Mutations in a minibinder against a Flectobacillus DUF4494 family protein

Target, a DUF4494 family protein from Flectobacillus, possibly a single domain: MATWFLGKISHPTLDEQNIQRINREVYLVDAVSFTDAEAQLIRKLQGDIPHLKVEGVSKIKLSEVFMEGNDGLFFKMRVLYISFNERTQKEVYTPHTMLINAENPGDAYVLLKQKLGALNDYKITDINQSPIVRILAYEDSEKLEKIA

Starting 70-residue binder: GSFEVTAAEAEEIRESLVEVFGEKRAAGWVNKLSDSELPDFLALLSYDFIANNPVLVEHYEKRRAELRAQ

The site on the target comprised Asn104 in a loop, a helical face from Pro105 to Lys113, and a strand from Lys123 to Asn128. All structures and binding outcomes here were computed, with no measurements behind them. Each variant was compared with the parent sequence, the best design at that point.

W29H changed a binder loop tryptophan that hydrogen-bonded to target Asn104 and lay against Gly106 and Asp107. In simulations, the variant was predicted to bind less favorably than the parent. It had no reliable pose. Histidine can also donate a hydrogen bond, but its smaller ring probably covered too little surface.

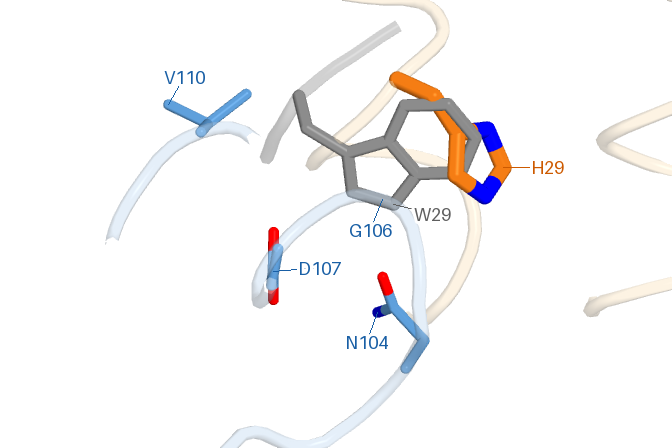
W29H near target Asn104, Gly106, Asp107 and Val110, with the old side chain gray, the new one orange and target residues blue. Here and below, any dashes link polar atoms that lie close in one sampled model; a bond that most other predictions lack is treated as absent in the text.

L33F and F49K changed two binder loop residues: Leu33 touched target Tyr109, and Phe49 touched Phe75, Pro105 and Gln129. Benchmarked against the parent, the variant ranked lower for predicted binding. Its placement was uncertain, and either added bulk at 33 or charge at 49 could have been responsible.

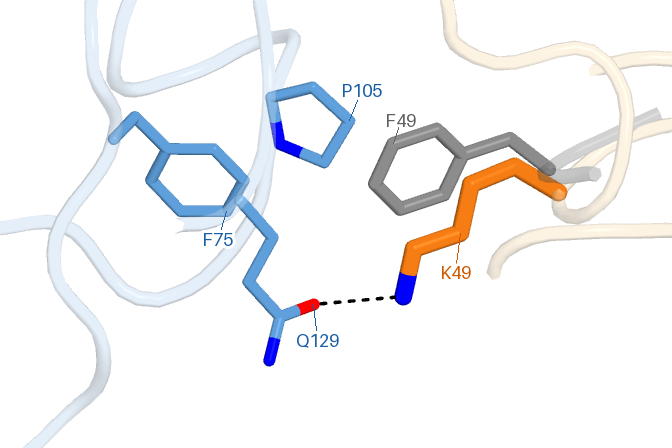
F49K with target Phe75, Pro105 and Gln129.

L44N was paired with F49M. Binder Leu44, in helix 3, touched target Tyr109, Ile124, Thr125 and Ile127, and formed a backbone-to-backbone hydrogen bond with Ile127. The computed binding call was essentially no change. Asn44 kept that bond and the Thr125 contact and hydrogen-bonded to the Ile124 backbone, while Met49 kept phenylalanine's partners and added Asn128. Leucine's broader packing therefore seemed replaceable.

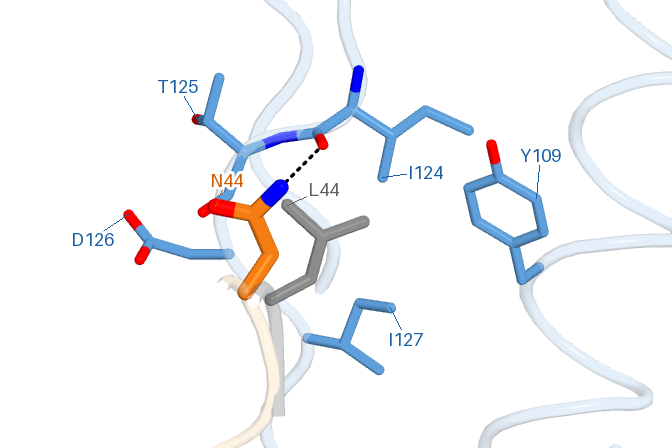
L44N with target Tyr109 and Ile124 through Ile127.

F3L and E11R changed binder residues in the opening loop and helix 1, neither in steady contact with the target. The variant was predicted to bind more favorably and became the parent. Both positions stayed off the interface, and binder Ser46 lost a hydrogen bond to the target's Ile127 backbone, so the contacts did not explain the gain.

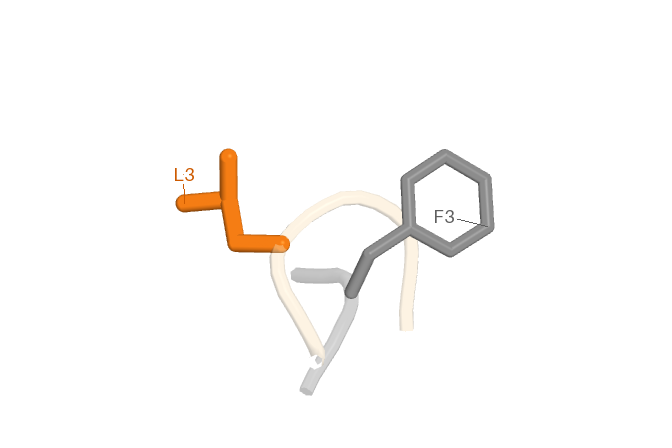
F3L, with no target residue near enough to draw.

F21P and L33Y replaced binder Phe21, which rested on target Pro105 from helix 1, and Leu33, next to target Tyr109. The variant ranked far lower for predicted binding. No dependable pose emerged. Proline may have disrupted the helix, or tyrosine crowded its neighbors.

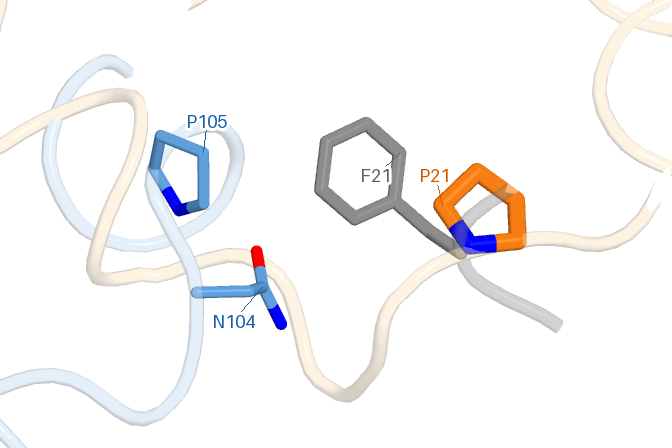
F21P overlaid on the earlier pose, near target Asn104 and Pro105.

F21Y alone added a hydroxyl to the binder ring touching target Pro105. The predicted binding call was a large loss. The complex could not be placed with confidence, suggesting little room for a polar group in this nonpolar contact.

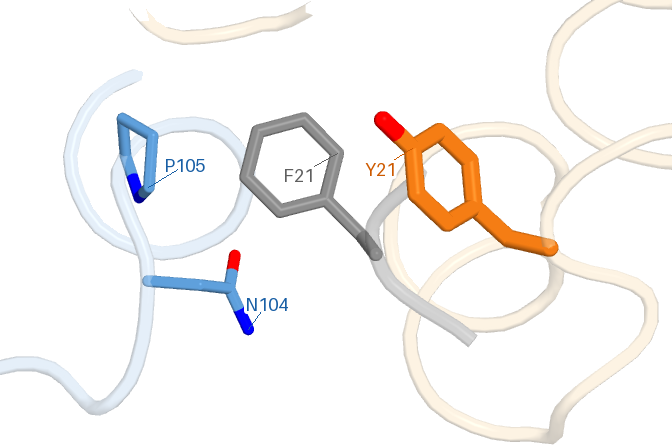
F21Y overlaid on the earlier pose, near target Asn104 and Pro105.

S46L replaced a binder loop serine hydrogen-bonded to target Asn128. In simulations, the variant was predicted to bind far less favorably. Its pose was unresolved, and a branched, wholly nonpolar side chain may have suited this polar spot poorly.

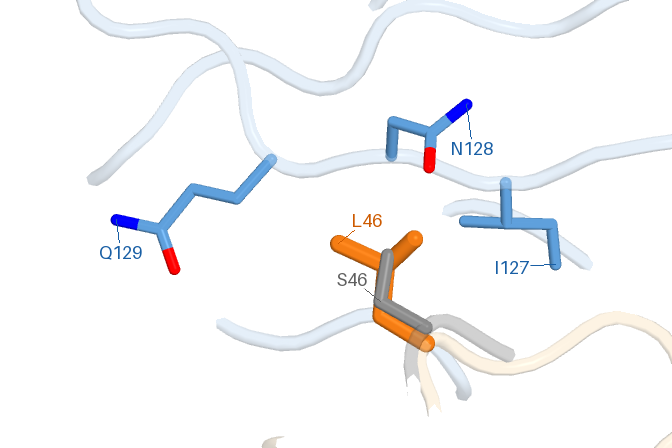
S46L overlaid on the earlier pose, with target Ile127, Asn128 and Gln129.

F41D changed the binder's helix 3 phenylalanine, which sat against target Pro105, Gly106, Tyr109 and Ile127. Against the parent, predicted binding ranked much lower. No trustworthy pose remained. Aspartate probably left the hydrophobic patch between the target's helix and strand unfilled while bringing a charge into it.

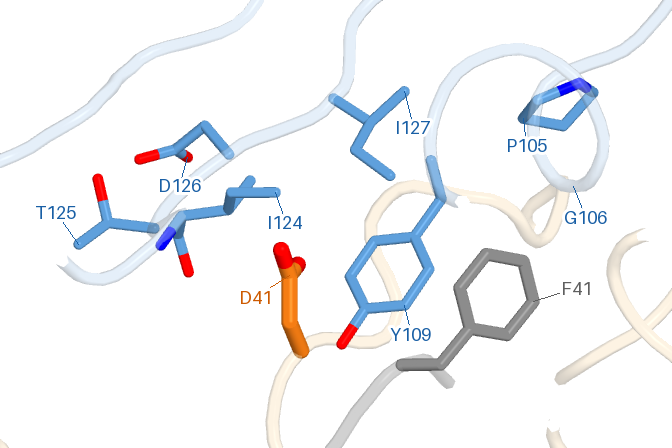
F41D overlaid on the earlier pose, with target Pro105, Gly106, Tyr109 and Ile127.

L44S shortened the binder leucine lying across target Tyr109 and the strand. The computed binding call was a large gain, and the variant became the parent. Ser44 gave up Tyr109 and Ile124 but kept Thr125, Ile127 and the backbone bond, and binder Ser46 regained its bond to the Ile127 backbone. A small side chain may have let the two backbones settle together more easily.

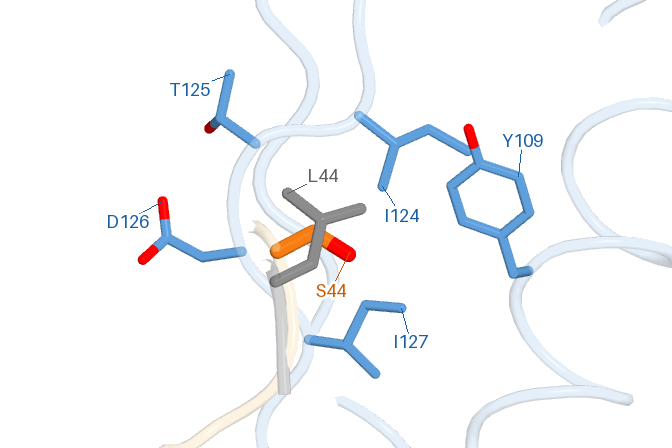
L44S with target Tyr109 and Ile124 through Ile127.

F41M put a flexible, nonpolar side chain in place of the binder ring contacting target Pro105, Gly106, Tyr109 and Ile127. The variant was expected to bind less favorably than the parent. Met41 reached only Tyr109, binder Ser46 lost both hydrogen bonds, and binder Lys32 lost its contact with target Val110. The ring's shape apparently helped seat the surrounding interface.

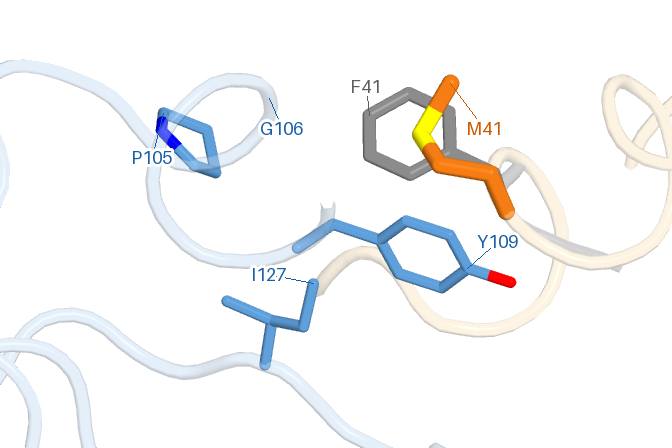
F41M with target Pro105, Gly106, Tyr109 and Ile127.

F49I changed binder Phe49, which in this parent packed only against target Pro105. The variant ranked higher for predicted binding and was carried forward. Ile49 merely grazed Pro105, and Ser46 again lost its bond to the Ile127 backbone. The ring was evidently dispensable, though the contacts offered no reason for the improvement.

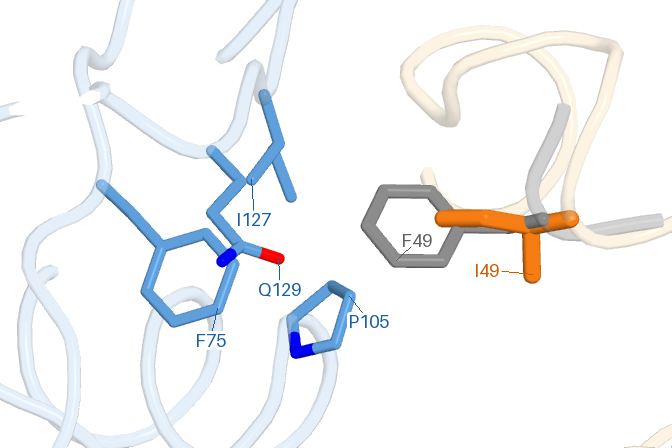
F49I with target Phe75, Pro105, Ile127 and Gln129.

D40M and S44L both fell in binder helix 3. Asp40 brushed target Tyr109 and Ile124, while Ser44 lay along Thr125 to Ile127 and made the backbone bond. The predicted binding call was a loss. Met40 found no steady partner, and Leu44 recovered its wider packing but lacked the backbone bond. Elsewhere, binder Arg25 gained a backbone hydrogen bond to target Asn104, and binder Arg63 was no longer near the like charge of target Lys123. The result fitted a preference for serine at 44, although D40M could have contributed.

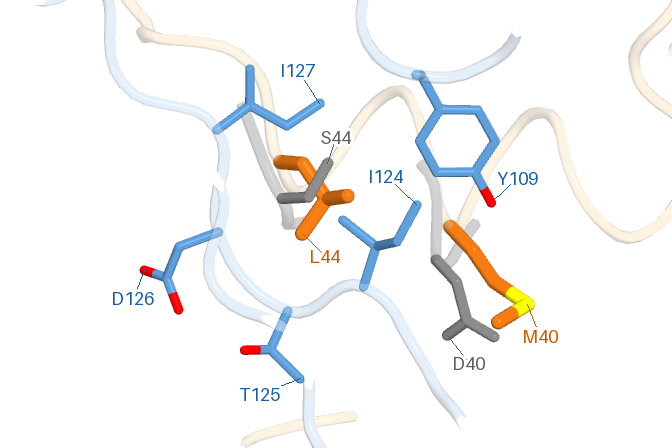
S44L and D40M with target Tyr109 and Ile124 through Ile127.

G1A and E37P changed binder Gly1, in slight contact with target Lys123, and Glu37, which formed a salt bridge with target Lys113. In simulations, the variant was predicted to bind much less favorably. It lacked a reliable pose. Proline removed the charge and may have distorted helix 3, but its effect was not separated from that of G1A.

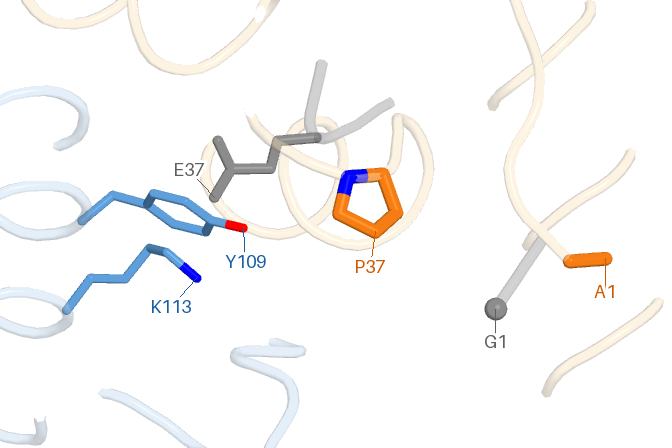
E37P and G1A overlaid on the earlier pose, with target Tyr109 and Lys113.

G1D and F41I changed the same binder glycine near target Lys123 and the ring between the target's helix and strand. The variant ranked far below the parent for predicted binding. Its position on the target was uncertain. Given the single mutations at 41, losing the ring was the likelier cause.

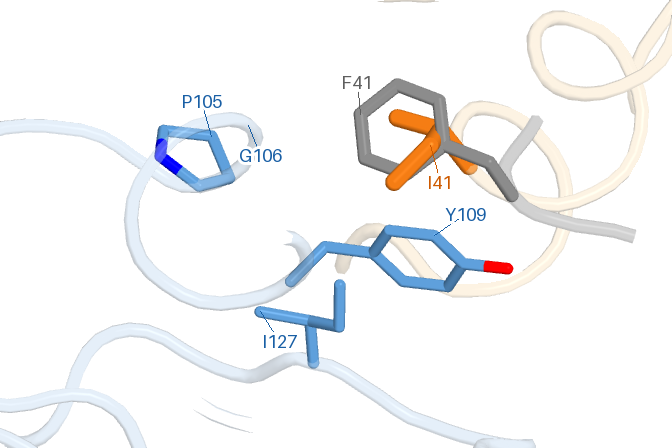
F41I with target Pro105, Gly106, Tyr109 and Ile127.

G28E added a side chain to a binder loop glycine that just reached target Asp107. The computed binding call was a large loss. Glu28 also only grazed Asp107, and binder Trp29 lost a contact with target Val110. Repulsion between the two acids, or a loop shape that needed glycine, could explain this.

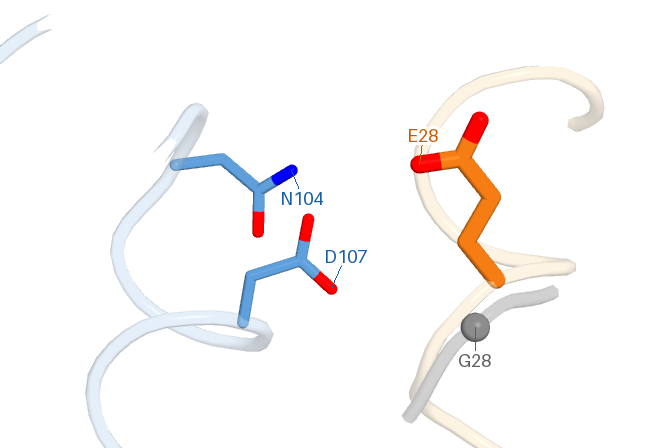
G28E near target Asn104 and Asp107.

F41Q and L45S replaced the binder's Phe41 and nearby Leu45, both in contact with target Pro105. The variant was expected to bind far less favorably. No convincing pose was found, plausibly because two polar residues now faced a hydrophobic patch. Leu45's own share remained unknown.

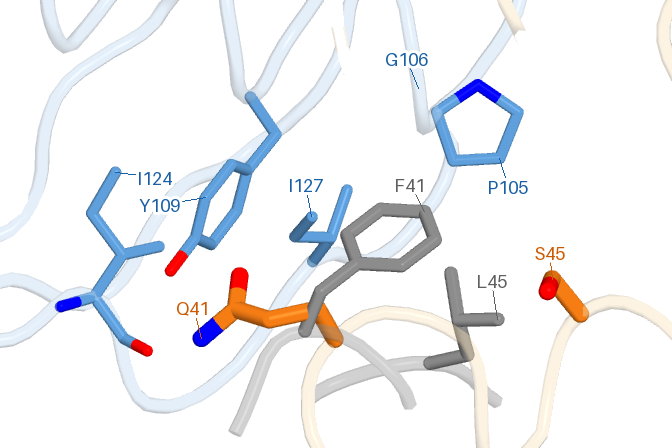
F41Q and L45S overlaid on the earlier pose, with target Pro105, Gly106, Tyr109, Ile124 and Ile127.

R25N and E37D changed binder Arg25 in helix 2, which skimmed target Asn104, and the salt-bridge partner of target Lys113. The variant ranked about equally for predicted binding, and the parent stayed. Asn25 hydrogen-bonded to Asn104, Asp37 kept the salt bridge, and Trp29 lost its Val110 contact. Either acid seemed able to serve at 37.

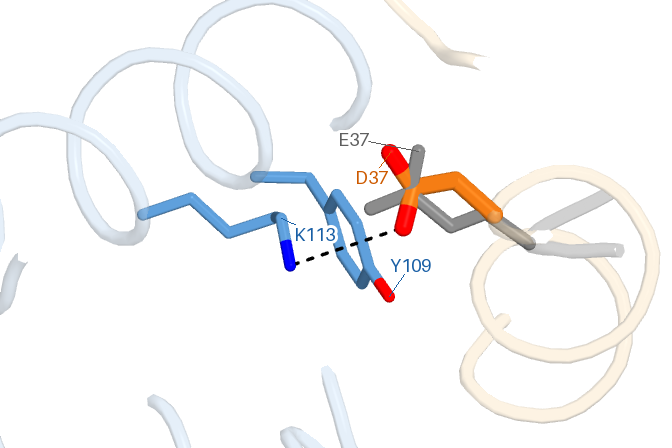
E37D with target Tyr109 and Lys113.

S46K replaced the binder serine hydrogen-bonded to target Asn128. The predicted binding call was roughly no change, and the mutation was not kept. Lys46 lay against Asn128 without the bond, so that bond appeared optional. Unlike leucine, flexible lysine could perhaps turn its charged tip toward solvent.

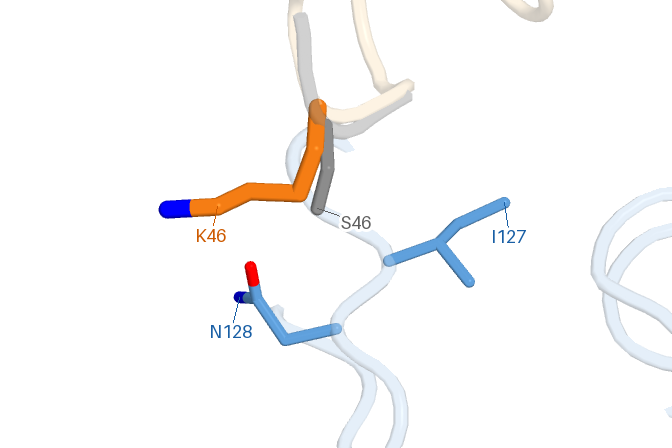
S46K with target Ile127 and Asn128.

The best design carried F3L, E11R, L44S and F49I. It ranked far above the start for predicted binding, with a confidently modelled interface.

Final binder: GSLEVTAAEAREIRESLVEVFGEKRAAGWVNKLSDSELPDFLASLSYDIIANNPVLVEHYEKRRAELRAQ

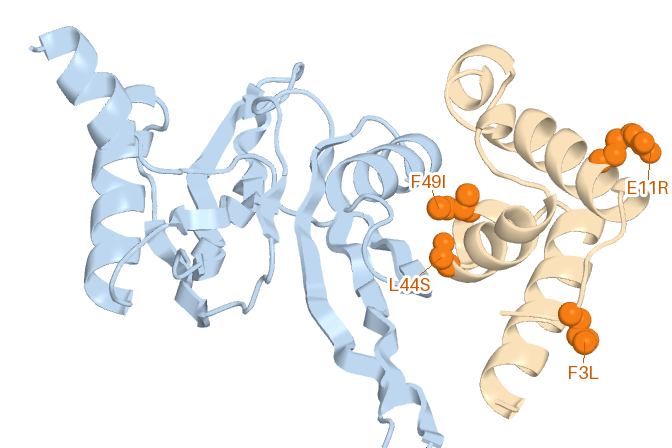
The final complex, with the target pale blue, the binder pale orange and side chains differing from the start as orange spheres.

The predictions favored a hydrophobic center, with binder Phe41 against target Pro105, Gly106, Tyr109 and Ile127, and Phe21 on Pro105. Binder Trp29 suited the start of the target helix, hydrogen-bonding to Asn104 and covering Gly106, Asp107 and Val110. Along the target strand, they favored a small serine at binder position 44, with its backbone bonded to Ile127. Serine or lysine served at 46, and isoleucine outranked phenylalanine at 49. Binder Leu33 on Tyr109, Leu45 on Pro105 and an acid at 37 opposite Lys113 completed the interface, though none was tested alone.

The predictions disfavored every tested replacement of binder Phe41, as well as tyrosine at 21, histidine at 29, leucine at 46, and glutamate at 28 beside target Asp107. Variants with an aromatic at 33 or a helical proline also fared poorly, but always alongside a second mutation.